User: The target is the (S)-ureidoglycine aminohydrolase cupin domain-containing protein from Lactuca.

Target sequence: MASLIISPPLISSSKRTKPEFKTSHSSTHGGGMIISMQRPLEEIYSIRVEKNVSKERLSELGVSKWSTWKTGKCNVPWDWHVDQLVYIEEGEVRVVPEGSERHMSFVAGDLVRYPKWFEADLWFNGYYQERYSFRAYGDD

Starting minibinder: MLEEYIEEHEERLEEAETENEIYDAKRQMMQKVNEELPGLLSEEDLREIRDAFSERLMERLAQ

Folding the sequences together gives this model.
Amino acid sequence: MASLIISPPLISSSKRTKPEFKTSHSSTHGGGMIISMQRPLEEIYSIRVEKNVSKERLSELGVSKWSTWKTGKCNVPWDWHVDQLVYIEEGEVRVVPEGSERHMSFVAGDLVRYPKWFEADLWFNGYYQERYSFRAYGDD
Amino acid sequence: MLEEYIEEHEERLEEAETENEIYDAKRQMMQKVNEELPGLLSEEDLREIRDAFSERLMERLAQ
């Protein structure tokens, strides 16, 4: 059926990154509000992502002074008790939020902020290296 | 059980001097468990030890 009830989620210029899948979207749309069923996991779980972060931005954040963490292929459950800012230097992490059947994927060049109380299974399919800094709530 | 890992986590927490070191202790312990016991723990076991580490981390932050 059909009714096309399109809600107007107007995002004009701020949605820069929606990068993910492209989409062959399909719809002759059928309505803007069905779009809300396809919200990116980042939006649902309050994960903030900046793609292809510039060297100037990294310098402003002081990433060169952050701790380094690296791993090979593994899968591990993670939970956060403080916000964590992560810059990925090499590799990919696939993040499956607790209770979800979908995943997010973050790769080298991404700056990601995981919020306090987030829980997920992390999947690494090979060598992975990141820099990270813990950020108390409100600390940025 | 995973008693040796729990005891090592406690030692790292005792040595921690900053909040960042407290947060790092759990992260490093989970990595160590995964590196030393690959394929030997079920998903449920991994969550159980994660929860044990998390409980202690929160207790230490409250001190």
């Amino acid at each position: 059926m059909a009714s096309l009830i399109i809600s107007p989620p107007l995002i004009s210029s701020s949605k820069r990154t929606k990068p993910e899948f492209k989409t062959s979207h399909s719809s002759t749309h059928g309505g803007g509000m069905i779009i809300s069923m396809q919200r990116p996991l980042e939006e649902i779980y309050s994960i903030r992502v900046e793609k292809n972060v510039s060297k100037e931005r990294l310098s402003e954040l002081g990433v060169s002074k952050w701790s380094t963490w690296k791993t090979g292929k593994c899968n591990v459950p993670w939970d956060w008790h403080v916000d964590q800012l992560v810059y990925i230097e090499e590799g990919e992490v696939r993040v499956v939020p607790e209770g979800s059947e979908r995943h997010m994927s973050f790769v080298a060049g991404d700056l990601v902020r995981y919020p306090k109380w987030f829980e997920a299974d992390l999947w690494f399919n090979g060598y992975y290296q990141e820099r990270y800094s813990f950020r108390a709530y409100g600390d940025d | 059980m995973l008693e040796e890992y729990i005891e090592e986590h406690e030692e790292r927490l005792e040595e921690a001097e900053t909040e960042n070191e407290i947060y790092d202790a759990k992260r490093q312990m989970m990595q160590k468990v995964n590196e030393e016991l690959p394929g030997l723990l079920s998903e449920e076991d991994l969550r159980e030890i994660r929860d044990a580490f998390s409980e202690r981390l929160m207790e230490r932050l409250a001190q």

All structures here are computer models, and all outcomes are predicted by scoring them rather than measured. What does E43R do in the binder's third helix?

Expert: It brings a predicted loss. E43 has no steady partner, whereas R43 hydrogen-bonds to target N75 and forms a salt bridge with target D121. Binder K26 loses its hydrogen bond to target H81, but the contacts do not clearly explain the result. The starting sequence remains the working design.

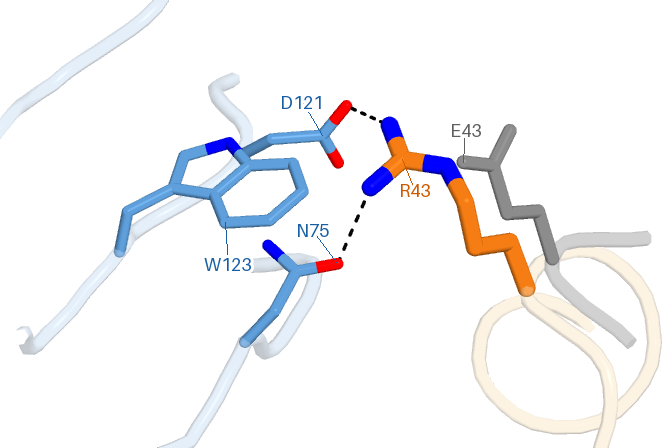
E43R near target N75, D121 and W123, with the old side chain gray, the new one orange and target residues blue. Only one of the repeated predictions is pictured each time, with dashes for its possible hydrogen bonds; only those that persist from model to model count as bonds in the text.

User: What about R50S, in the same helix?

Expert: Predicted affinity falls sharply. R50 lies along target P77, W78 and D79 and pairs with the charge of D79. With serine, the binder cannot be placed reliably, probably because such a short, neutral side chain replaces neither the packing nor the salt bridge. R50 stays.

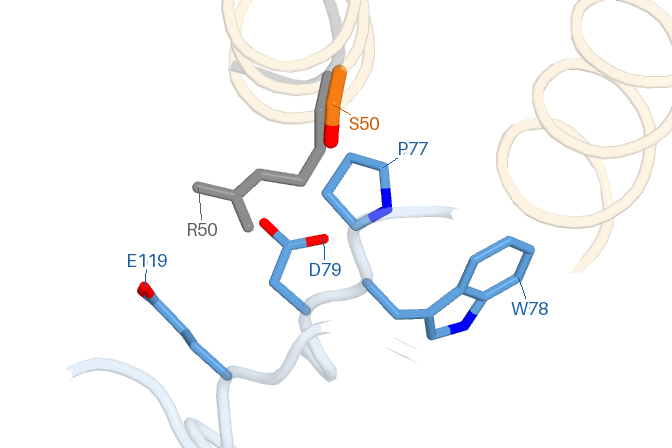
R50S with target P77, W78, D79 and E119.

User: And L57F, farther along helix 3?

Expert: The predicted effect is strongly negative. L57 rests against target H81, and the variant has no dependable modelled arrangement. A larger, rigid ring may not fit where leucine does, so L57 is retained.

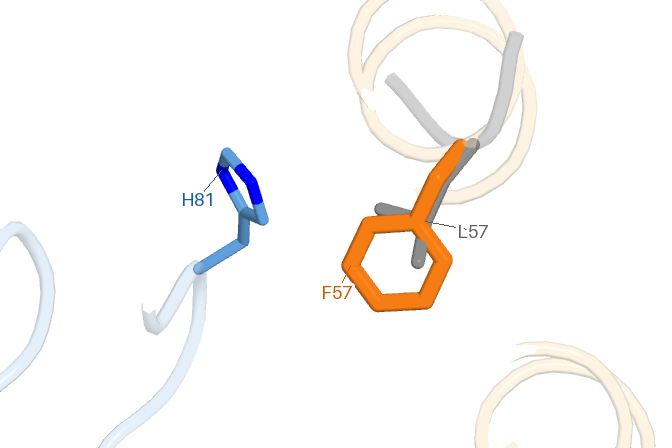
L57F beside target H81, with the variant laid onto the earlier design's pose.

User: How does K26H+N34Q fare in helix 2?

Expert: It is far less likely to bind, by the model. K26 forms a salt bridge with target D79 and hydrogen-bonds to its backbone and to target H81, while N34 only grazes target C74 and N75. The variant's placement is uncertain. Losing lysine's charge is a plausible cause, but this round cannot separate the mutations. Neither is kept.

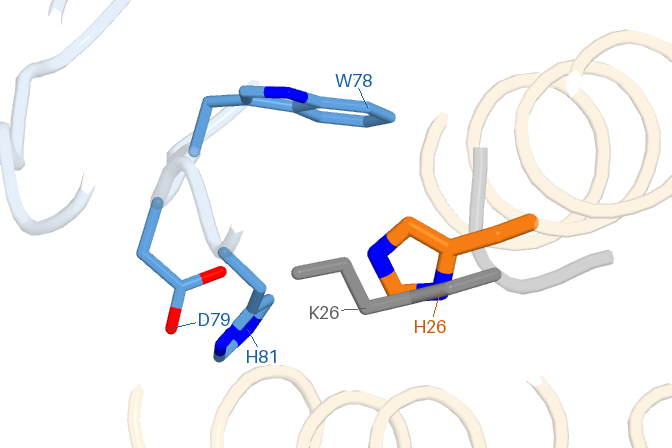
K26H with target W78, D79 and H81.

User: What happens with R27M+L46F, in helices 2 and 3?

Expert: Predicted affinity rises. R27 contacts target W69, W78 and Y132, with a hydrogen bond to Q84 and a salt bridge to E130. M27 gives up those polar links but nestles among target W69, W78, Q84, Y132 and F134, and its backbone hydrogen-bonds to W69. F46 keeps leucine's contact with target P77 and adds V76.

Elsewhere, binder D24 gains a hydrogen bond to target S67, and binder Q28 bonds to target Y132 and the T68 backbone. Binder K26 and Q31 lose their hydrogen bonds to target H81 and W69, respectively, and binder M30 leaves target V76. Hydrophobic side chains seem to suit this aromatic-rich surface, though neither mutation can be credited alone. Both enter the working design.

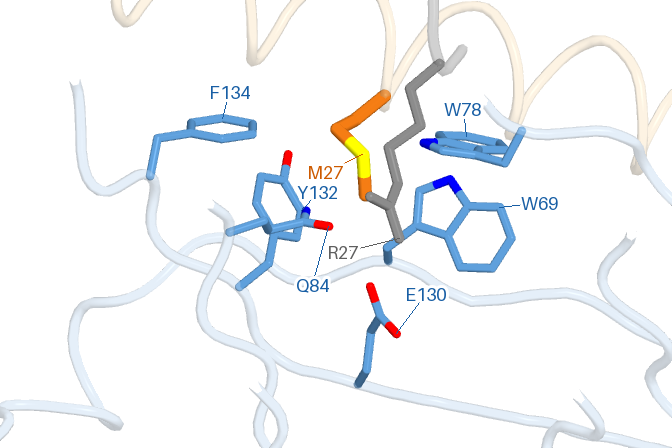
R27M among target W69, W78, Q84, E130, Y132 and F134.

User: What does M27G+Q31I do in helix 2?

Expert: It causes a large predicted loss. Glycine removes the side chain that sits among the target's aromatic rings and can also destabilize a helix. Isoleucine cannot reproduce the hydrogen bond from Q31, which lies against target W69, to the target's K70 backbone. Either could explain why no convincing complex emerges, and both are dropped.

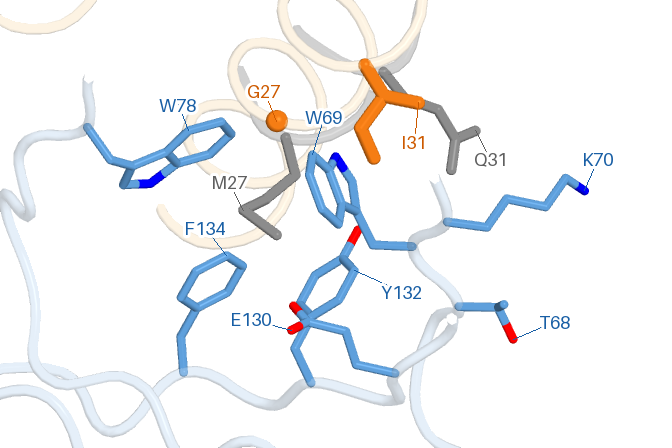
M27G+Q31I near target W69, K70, W78, Y132 and F134, with the variant laid onto the earlier design's pose.

User: And Q28K, in the same helix?

Expert: This variant is superior by the score. K28 keeps glutamine's hydrogen bond to target Y132 but not the one to the T68 backbone. Binder D24 trades its bond to target S67 for contact with target F134. That adjustment may help, although the contacts offer no clear explanation. Q28K is carried forward.

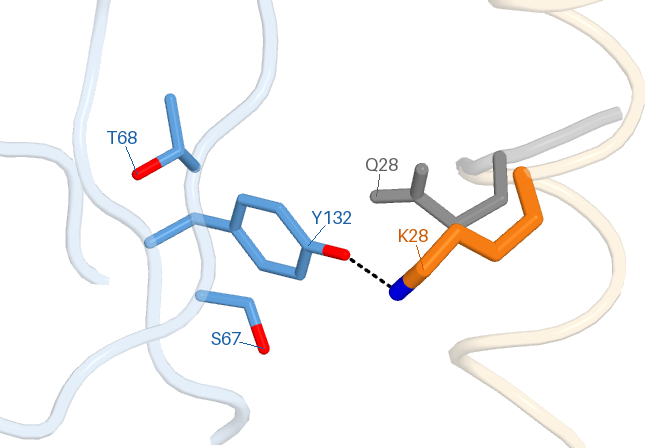
Q28K with target S67, T68 and Y132.

User: How about Q31W+E43D, spanning helices 2 and 3?

Expert: The predicted effect is negative. W31 still meets target W69 and adds V76, W78 and F124, but gives up the bond to the target's K70 backbone. E43 skims target N75 and W123, and D43 skims only N75. Binder Y23 and N34 gain contact with target H81 and C74, respectively, while hydrogen bonds vanish from binder K28 to target Y132 and from binder N34 to target T71. The extra packing may not repay the lost bonds, though neither mutation is isolated. The working design is unchanged.

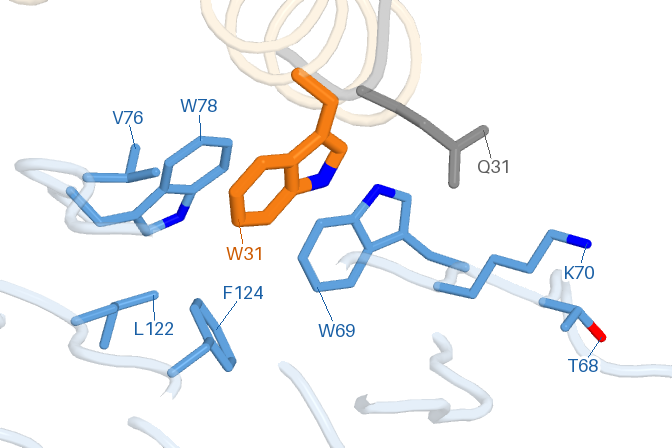
Q31W with target W69, K70, V76, W78 and F124.

User: What about Q31W+S54H?

Expert: Predicted affinity drops steeply. Q31 bonds to the target's K70 backbone and S54, in helix 3, to target D79, but the variant finds no reliable position. Bulky rings at both sites may crowd the interface. Since Q31W again has a companion, its own effect is unresolved. Both mutations are set aside.

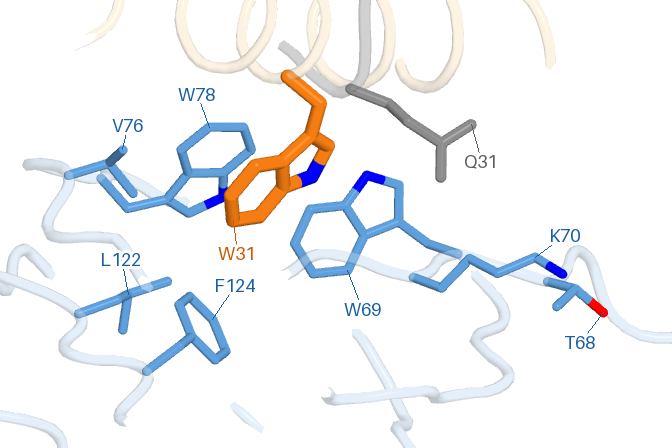
Q31W near target T68, W69, K70, W78 and L122.

User: Back in helix 2, what does K28L do?

Expert: The result is far inferior by the score. Leucine cannot make lysine's hydrogen bond to target Y132 and finds no lasting contact instead. Binder D24 also leaves target F134, although binder N34 gains target C74. The position appears to favor a hydrogen-bond donor, and K28 stays.

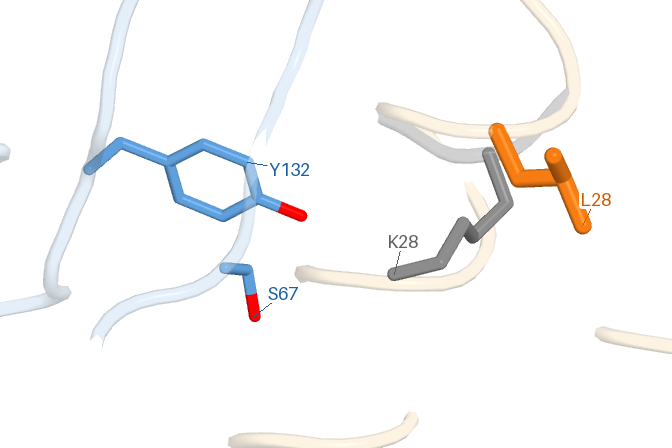
K28L with target S67 and Y132.

User: And K28E?

Expert: It too gives a large predicted loss. E28 has no steady target contact, binder D24 again leaves target F134, and binder E43 ends up near the like charge of target D121. Polarity alone seems insufficient: glutamine and lysine can donate a hydrogen bond to target Y132, whereas charged glutamate cannot. The mutation is discarded.

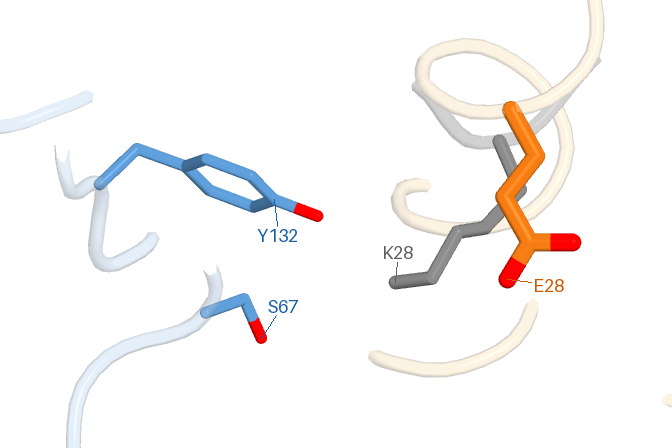
K28E with target S67 and Y132.

User: How does K26M fare?

Expert: By the model, binding becomes much less likely. Methionine has roughly lysine's length, but loses the salt bridge and backbone hydrogen bond with target D79 and gains no consistent partner. The binder shifts, separating its D24 from target F134 and breaking its K28 bond to target Y132. This suggests that the positive tip anchors the binder, and K26M is rejected.

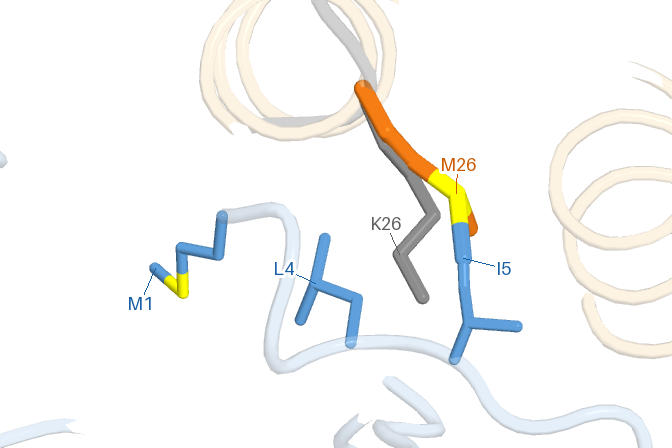
K26M with target M1, L4 and I5, with the old binder laid onto the new pose.

User: What does E43L do in helix 3?

Expert: Predicted affinity is essentially unchanged. Where E43 brushes target N75 and W123, L43 settles against target N75, P77 and D121. Binder K26 regains its bond to target H81, while binder R47 loses a salt bridge to target E98. These changes may offset each other or matter little. The working design keeps E43.

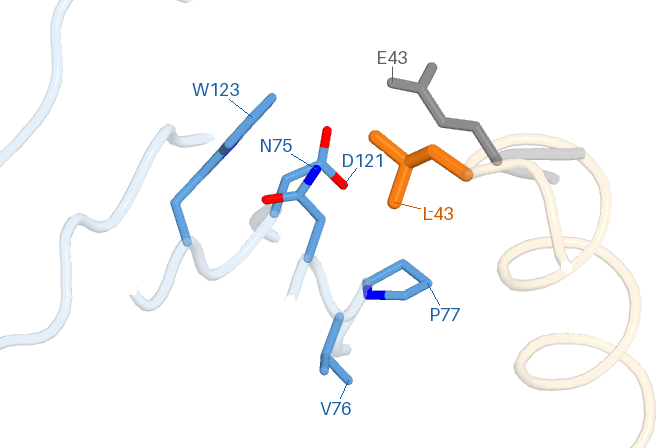
E43L with target N75, V76, P77, D121 and W123.

User: What about D24L, in helix 2?

Expert: The predicted loss is large. D24 hydrogen-bonds to target Y132 and lies against Y132 and F134, whereas L24 hardly reaches Y132. The binder moves, bringing its M30 onto target P77 but breaking the bonds from its K28 and N34 to target Y132 and T71. Aspartate probably helps align the helix, even beside aromatic rings that might seem to invite leucine. D24 is retained.

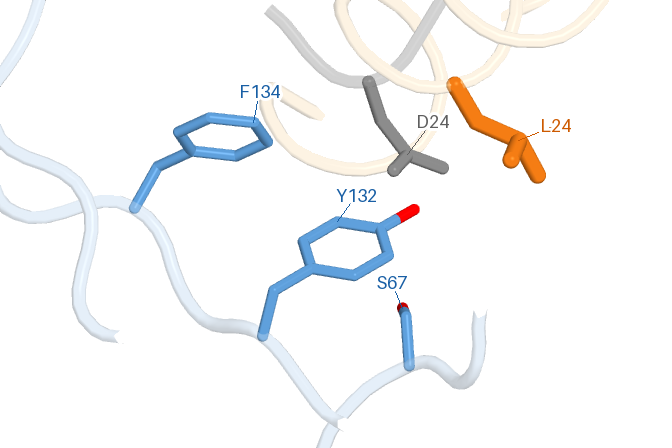
D24L with target S67, Y132 and F134.

User: And K26Y?

Expert: It is far inferior by the score. No trustworthy bound arrangement emerges. Tyrosine can donate a hydrogen bond, but it is bulky and cannot replace lysine's salt bridge to target D79, which again points to a need for positive charge. It is not adopted.

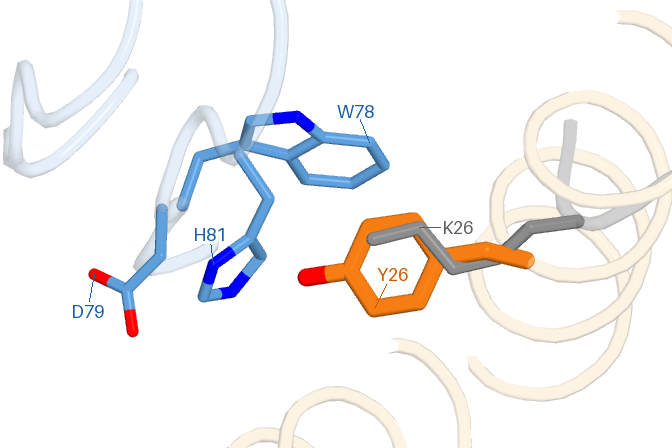
K26Y with target W78, D79 and H81.

User: What does K26R do?

Expert: It yields a predicted gain. R26 preserves the salt bridge and backbone hydrogen bond with target D79 and also leans on target W78. Binder Y23 and M30 gain contact with target H81 and V76, respectively. In exchange, binder D24 and R50 no longer press against target F134 and D79, and binder R47 loses its bridge to target E98. Arginine's flat, charged group plausibly serves both the acid and the neighboring ring. K26R joins the working design.

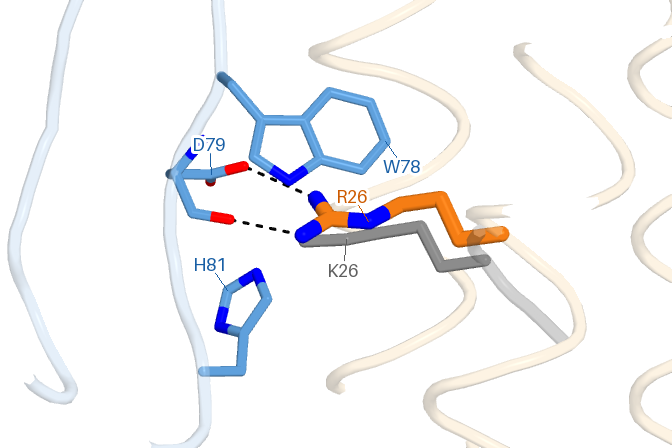
K26R with target W78, D79 and H81.

User: Which design is best overall?

Expert: The one carrying K26R+R27M+Q28K+L46F. Its predicted affinity is far above that of the start, and its interface is modelled with confidence.

Final sequence: MLEEYIEEHEERLEEAETENEIYDARMKMMQKVNEELPGLLSEEDFREIRDAFSERLMERLAQ

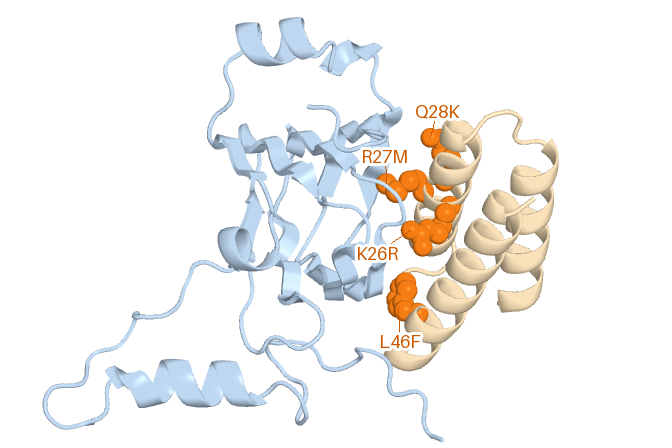
The whole final complex, with the target pale blue, the binder pale orange and side chains that differ from the start as orange spheres.

User: What does this target want from a binder?

Expert: On binder helix 2, the predictions favor a positive side chain at 26 facing target D79, preferably arginine, which also reaches target W78. They favor aspartate at 24 and a donor at 28, lysine over glutamine, both bonding to target Y132. As a pair, they favor flexible, hydrophobic M27 among the target's aromatic rings and F46, on helix 3, against target V76 and P77.

They also support keeping the binder's long R50 along target P77 and W78, and its L57 against target H81. The case for the binder's polar Q31, N34 and S54 is less direct, because they change only in paired mutations. Binder Y23, M30 and M58 add packing but are untested.

The predictions argue against removing the charge at binder position 26, placing leucine at 24, using leucine or glutamate at 28, shrinking 50 to serine or enlarging 57 to phenylalanine. Extra contacts alone are a poor guide: those at binder position 43 bring no predicted gain.